# Shaping a nanobody against a fungal DUF1748 protein

A phenylalanine sits just in from the N terminus of the target, a DUF1748-domain-containing protein from Agaricomycotina. In the starting model, side chains from the nanobody's framework and all three CDR loops gather around its ring. Nothing here comes from experiment: every structure and every outcome is a prediction.

Target sequence: MVFGRLIHFTFDALAVSTILAGVKKTTGFSPATDLIPDSSIKSITDSYLGAGTTIFDIVSGQVVTSQYFKRS

Starting nanobody: QVQLVESGGGLVQAGGSLRLSCAASGRTDSIHFMGWFRRAPGKEREFVATIDLLIDATFYTDSVKGRFTISRDHAKNTVSLQMNSLRPEDTAVYYCAAAALDPDDDGYEYKEYWGQGTRVTVSA

Computed backbone of the complex, before any changes:
């Protein structure tokens, strides 16, 4: 499958980006992507970080309304 | 069940431009990636450009960065490859390919779909 490496990279990148969204919520610090000199790599990184934030927010909303999760 | 049809290939002189299009039909809502691969005479098929249709991230092989642009048209389920500053080494058959999740199959595994290819010839 010629897309296999891209598929694996994408899921790994999304997982890391979702974790970083949680770190940003907890610490207030986010990746300094303006330090990336290659504009193509910066754009890809920003896309993944944006997707990670979206995933984090969706999961958080599902968790706080779910009967299977409790406040700790 | 995705069908891909390429168009836009042809003969062009070095330095020229061509625009390839790939129209997707069938279960197009299941497509995650669409992209372009090429096979030059006597060589293996190589990656050219891909777009992640869920996040609009684009990826290019190094030899085409700055010269080729992949884009999508949401209204027509079409992905295009704008090829500028063409070189003789860009001569190849260009294939449109897609990776999609097909829930009607043995589960939620990615399936690959390929077009028949469109020939691009760049003369010196």
């Amino acid at each position: 499958m010629v897309f296999g490496r891209l598929i694996h990279f994408t899921f790994d990148a999304l997982a890391v980006s979702t974790i970083l969204a949680g770190v940003k919520k907890t610490t207030g610090f986010s990746p300094a992507t303006d330090l990336i000199p290659d504009s193509s790599i910066k754009s890809i990184t920003d896309s993944y970080l944006g997707a990670g934030t979206t995933i984090f927010d969706i999961v958080s909303g599902q968790v706080v309304t779910s009967q299977y999760f409790k406040r700790s | 069940q995705v069908q891909l049809v390429e168009s836009g290939g042809g003969l062009v002189q070095a330095g020229g431009s061509l625009r390839l299009s790939c129209a997707a039909s069938g279960r197009t809502d299941s497509i995650h990636f669409m992209g372009w691969f090429r096979r030059a005479p006597g060589k293996e098929r190589e990656f050219v450009a891909t777009i992640d249709l869920l996040i609009d991230a684009t990826f290019y092989t190094d030899s085409v960065k700055g010269r080729f642009t992949i884009s999508r048209d949401h209204a027509k389920n079409t992905v295009s490859l704008q090829m500028n500053s063409l070189r003789p080494e860009d001569t190849a058959v260009y294939y449109c390919a897609a990776a999609a999740l097909d829930p009607d199959d043995d589960g939620y595994e990615y399936k690959e779909y390929w077009g028949q290819g469109t020939r691009v010839t760049v003369s010196a």

Residues are numbered sequentially along each chain, with no antibody scheme. That phenylalanine is the target's Phe3. It follows Met1 and Val2 and leads into a helix bearing Leu6, Ile7, Phe9, Thr10, Phe11 and Leu14, while another helical stretch supplies Ile44, Ser47, Tyr48 and Ala51. Each mutant is made from the best design so far and compared with it, and only improvements are carried forward.

1. What does Glu112Ile do in CDR3? The mutant ranks worse than the starting design. The glutamate lies against the target's Met1, Val2 and Phe3 and hydrogen-bonds to the backbone of the latter two. Isoleucine touches only Phe3, and its hydrocarbon side chain cannot accept hydrogen bonds, which probably accounts for the drop.

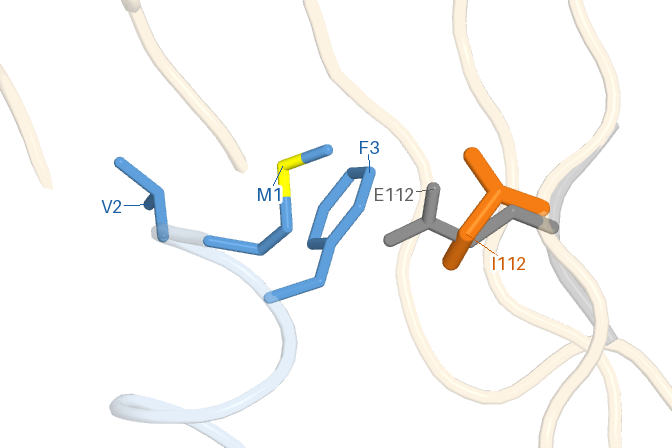
Glu112Ile beside target Met1, Val2 and Phe3, with the old side chain gray, the new one orange and target residues blue. Here and below, any dashes link polar atoms that lie close in one sampled model; the text follows the consensus of the predictions, so the two can differ.

2. How does Ile55Phe fare in CDR2? It scores far below the starting design. The ring keeps isoleucine's contacts with target Ser47 and Tyr48 and adds Leu14 and Ala51. Among other shifts, though, binder Phe59 loses target Ile44 and binder Tyr110 loses target Phe11, suggesting that the extra bulk unsettles the wider fit.

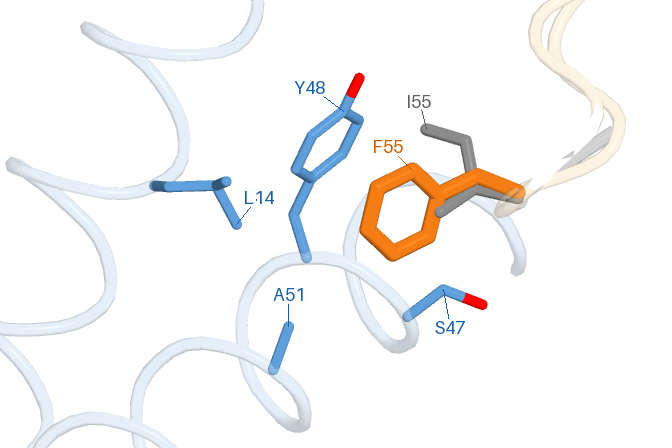
Ile55Phe with target Leu14, Ser47, Tyr48 and Ala51, the old binder laid onto the new pose.

3. What about Ile55Val at the same position? It ranks better and becomes the best design so far. Valine stays on target Tyr48 and exchanges Ser47 for Ala51. Binder Asp52 now hydrogen-bonds to target Thr10 and Tyr48, and binder His32 meets Thr10. Removing one carbon may let these polar neighbors settle closer.

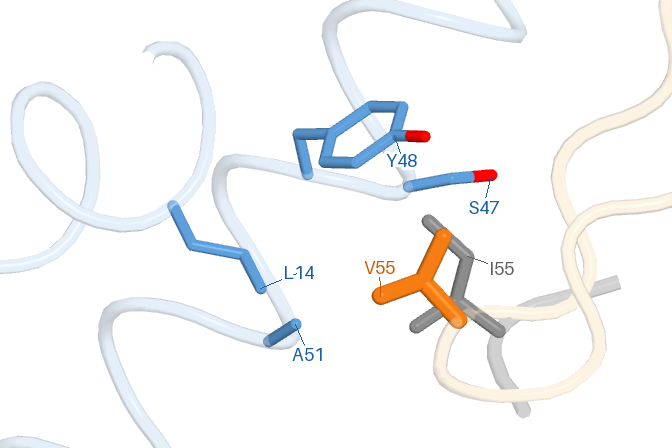
Ile55Val with target Leu14, Ser47, Tyr48 and Ala51.

4. What follows from Phe33Ala in CDR1? Computed binding goes down sharply. The phenylalanine spans target Phe3, Leu6, Ile7 and Thr10, and with alanine the model finds no reliable placement for the nanobody. A methyl group is presumably too small to cover this largely nonpolar helix face.

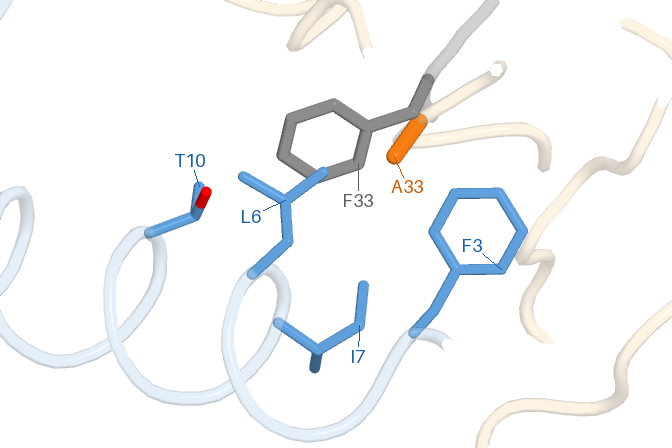
Phe33Ala with target Phe3, Leu6, Ile7 and Thr10.

5. Does Ala98Arg in CDR3 make a difference? The mutant is inferior by the score. Alanine and arginine both merely graze target Phe3, so the local contacts do not explain the result. The effect may be indirect, since binder Phe59 loses touch with target Tyr48.

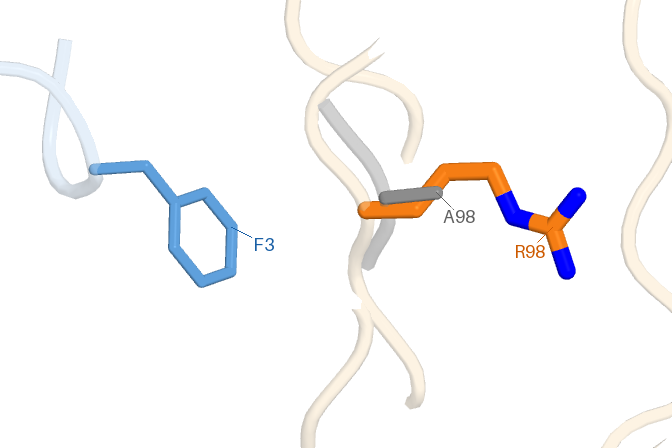
Ala98Arg with target Phe3.

6. Where does Ala57Leu in CDR2 land? It ranks far worse. The alanine rests its methyl group on target Tyr48, whereas the leucine mutant has no trustworthy predicted arrangement. There is probably too little room here for the longer side chain.

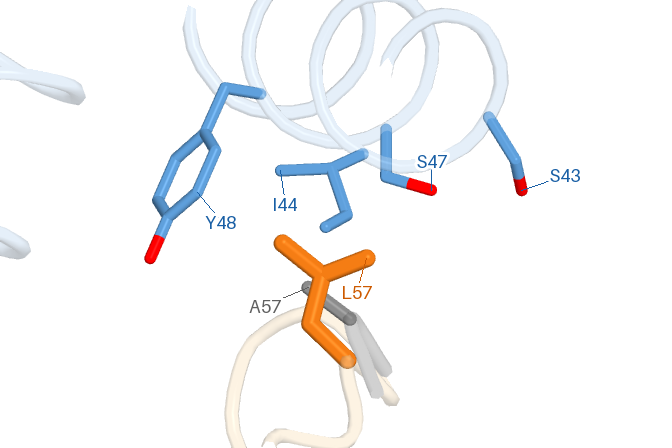
Ala57Leu with target Ser43, Ile44, Ser47 and Tyr48.

7. How does CDR3 respond to Ala97Leu? Computed binding goes down steeply. Alanine touches target Phe3, and leucine reaches Val2 as well. However, the binder's framework Phe37 loses Phe3 and its Phe59 loses target Tyr48, even as its Thr50 regains Phe3. Leucine seems to crowd the pocket that holds the target's ring.

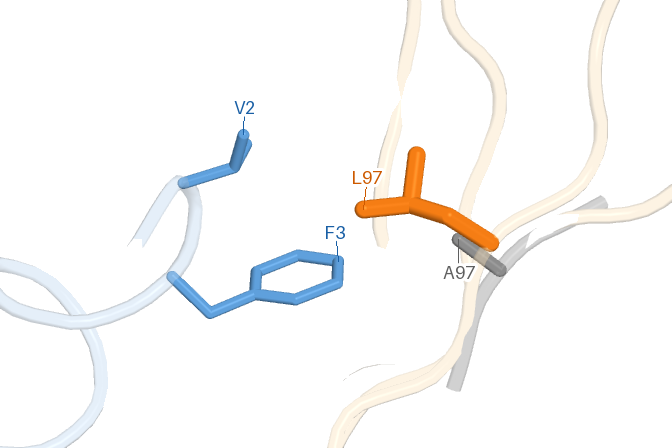
Ala97Leu with target Val2 and Phe3.

8. What happens with Val55Gln in CDR2? It scores far below the best design so far. Valine sits against target Tyr48 and Ala51, but the glutamine complex is too uncertain for its contacts to be read. A longer, polar side chain is likely a poor match for this snug nonpolar spot.

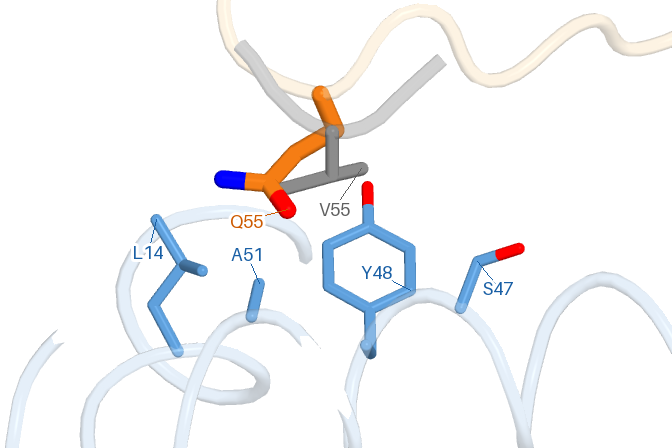
Val55Gln with target Leu14, Ser47, Tyr48 and Ala51.

9. And Ala57Val, in the same loop? It ranks worse, though by less than leucine does. Valine keeps target Tyr48 and adds Ile44, but binder Phe59 gives up Ile44, and binder Val55 and His32 lose target Ala51 and Thr10, respectively. Even modest growth here appears to displace the neighbors.

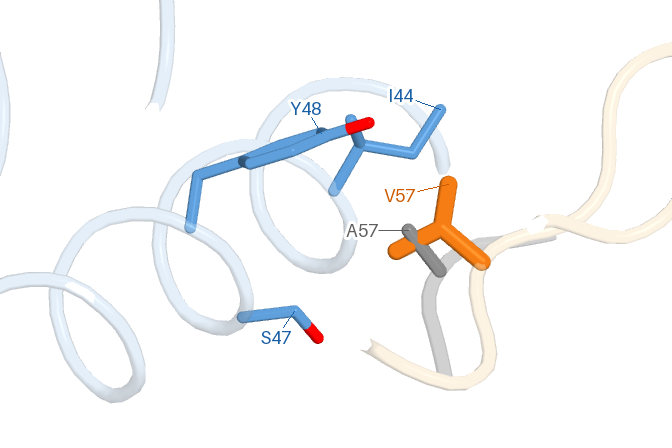
Ala57Val with target Ile44, Ser47 and Tyr48.

10. What is the effect of Phe59Leu in CDR2? The mutant is far inferior by the score. The phenylalanine bridges both target helices, touching Leu6 and Phe9 on one and Ile44 and Tyr48 on the other. Leucine only brushes Leu6, which suggests that this position needs the reach of a ring as well as hydrophobicity.

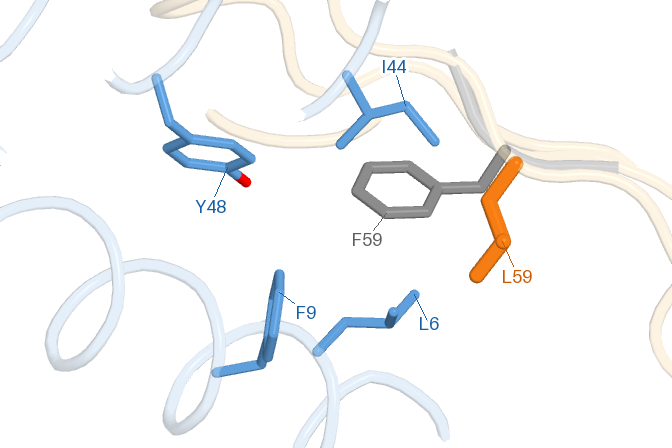
Phe59Leu with target Leu6, Phe9, Ile44 and Tyr48.

11. How does Thr58Phe compare, one residue back in CDR2? It scores above the best design so far and is kept alongside Val55. Neither side chain makes more than glancing contact with target Ile44, so direct packing does not explain the gain. A new backbone hydrogen bond links binder Asp56 to target Ser47, perhaps because the loop sits differently.

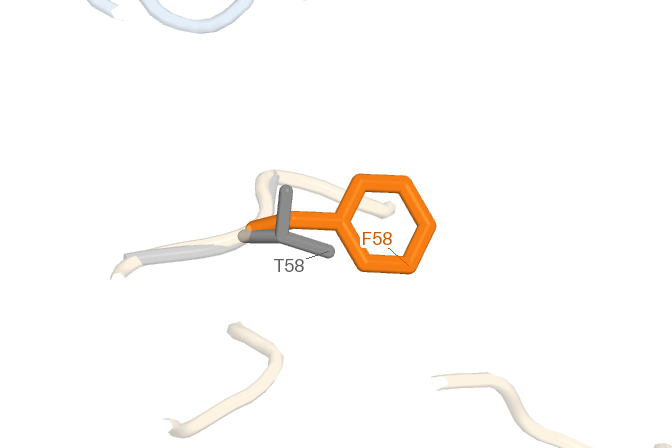
Thr58Phe, with no target residue close enough to be drawn.

12. What does His32Ile do in CDR1? Computed binding goes down. Histidine touches target Thr10, while isoleucine turns to Ile7. Binder Leu54 and Val55 pick up target Phe11 and Leu14, respectively, but the bond from binder Asp56 to target Ser47 disappears. The added nonpolar contact apparently does not repay those losses.

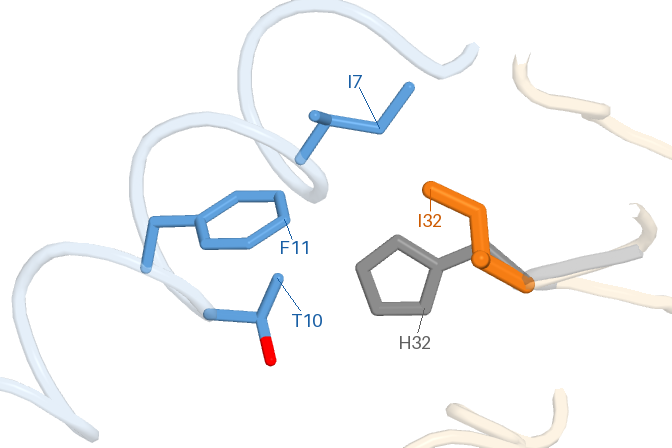
His32Ile with target Ile7, Thr10 and Phe11.

13. How does Glu112Phe fare in CDR3? It ranks far worse. The ring lies against target Met1, Phe3 and Ile7, but the hydrogen bonds to the backbone of Val2 and Phe3 are gone, as is the bond from binder Asp56 to target Ser47. Backbone NH groups near the start of a helix often lack partners, so a carboxylate plausibly offers something that neither isoleucine nor phenylalanine can.

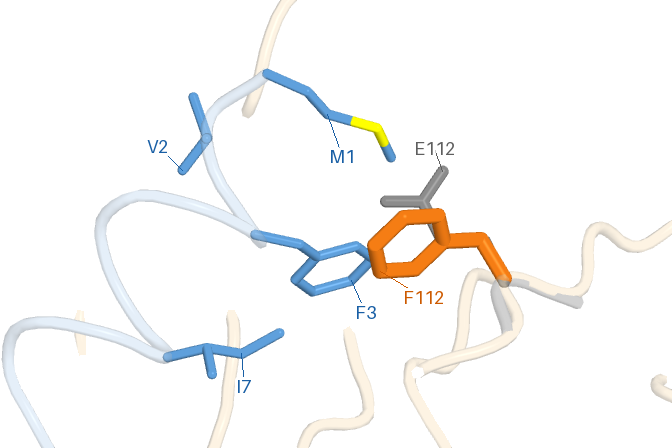
Glu112Phe with target Met1, Val2, Phe3 and Ile7.

14. Where does Val55Leu in CDR2 place? It scores far below the best design so far. Leucine holds target Tyr48 but loses Ala51, and the contacts that arrived with valine vanish: binder Asp52's bonds to target Thr10 and Tyr48, and binder His32's contact with Thr10. Taken with isoleucine, phenylalanine and glutamine, this points to a space best suited to a small, beta-branched side chain.

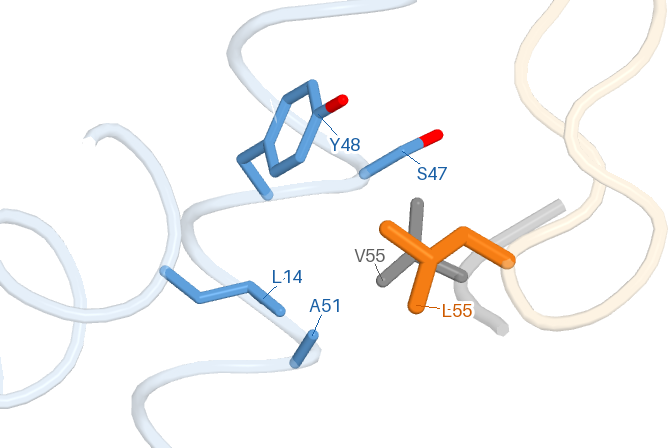
Val55Leu with target Leu14, Ser47, Tyr48 and Ala51.

15. What comes of Phe33Met in CDR1? The mutant is inferior by the score. Methionine still covers target Phe3, Leu6 and Ile7 but no longer reaches Thr10. It costs less than alanine does, as might be expected if a flexible nonpolar chain partly replaces a broad, rigid ring.

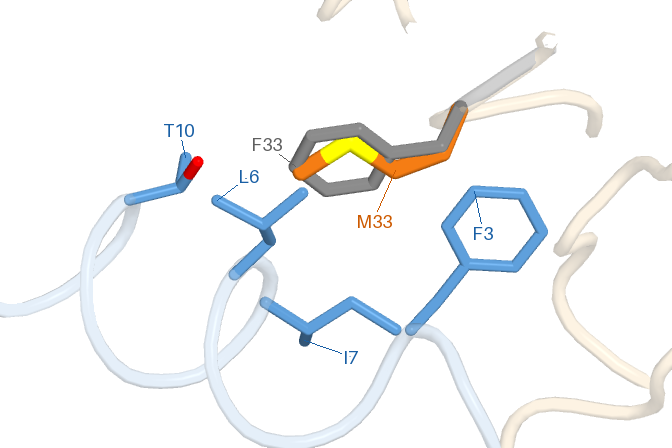
Phe33Met with target Phe3, Leu6, Ile7 and Thr10.

16. What happens with Phe59Tyr in CDR2? Computed binding goes up, and the change is kept. The ring stays on target Leu6 and Ile44, lets go of Phe9, and trades packing against Tyr48 for a hydrogen bond to it. Binder Phe33 loses target Thr10, but binder His32 now hydrogen-bonds to that residue and touches target Ile7 and Phe11. The gain probably comes from adding polar links while preserving the aromatic bridge.

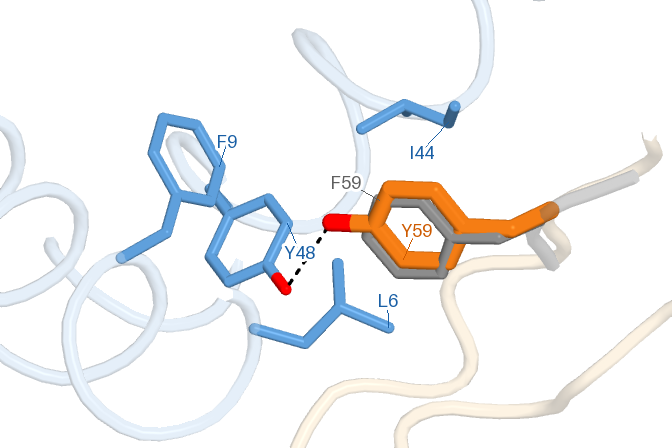
Phe59Tyr with target Leu6, Phe9, Ile44 and Tyr48.

17. What does Asp52Glu do in CDR2? It ranks far worse. Aspartate hydrogen-bonds to target Thr10 and Tyr48, whereas glutamate simply rests against Thr10. Binder His32 also loses its hold on target Ile7 and Thr10. Since the charge is the same, the extra methylene likely puts the carboxylate out of position.

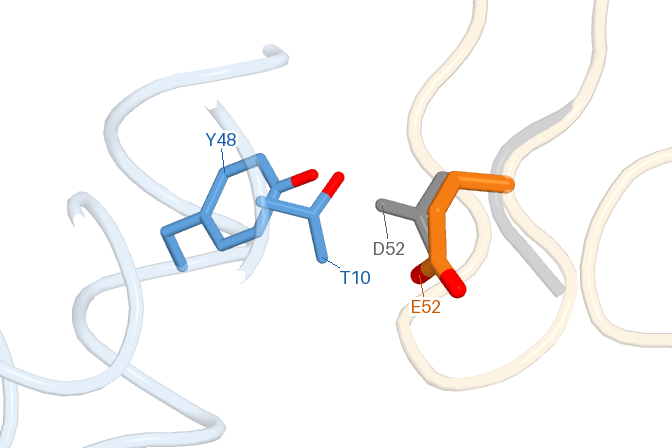
Asp52Glu with target Thr10 and Tyr48.

The best design overall carries Ile55Val + Thr58Phe + Phe59Tyr, all in CDR2. It ranks far better than the starting design, and its interface is predicted with confidence.

Final nanobody: QVQLVESGGGLVQAGGSLRLSCAASGRTDSIHFMGWFRRAPGKEREFVATIDLLVDAFYYTDSVKGRFTISRDHAKNTVSLQMNSLRPEDTAVYYCAAAALDPDDDGYEYKEYWGQGTRVTVSA

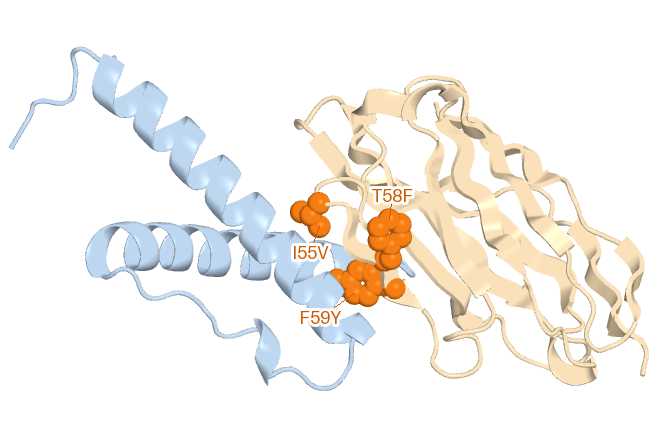
The whole final complex, with the target pale blue, the binder pale orange and the side chains changed by Ile55Val + Thr58Phe + Phe59Tyr as orange spheres.

At the target's N terminus, the predictions favor a close nonpolar pocket around Val2 and Phe3, lined by binder Phe33, Phe37, Thr50, Ala97, Ala99 and Trp114. Binder position 33 does best with an aromatic ring, and position 97 prefers alanine to leucine. Binder Glu112 supplies hydrogen bonds to the target's backbone, while binder Tyr110, never varied, covers target Met1, Ile7 and Phe11.

Around target Thr10 and Tyr48, they favor precisely placed polar groups on the binder: histidine at 32, the short acid aspartate at 52, and tyrosine at 59, whose ring also spans both helices. The binder residues beside them do best when small, with valine at 55 and alanine at 57. Phenylalanine at 58 is favored too, apparently indirectly.

The changes to avoid, by these predictions, are adding bulk at binder positions 55, 57 or 97, placing arginine at 98, removing the rings at 33 or 59, lengthening the acid at 52, and making 32 or 112 hydrophobic. Although the site is largely nonpolar, a larger hydrophobic side chain often gains contacts of its own at the expense of others across the modelled interface.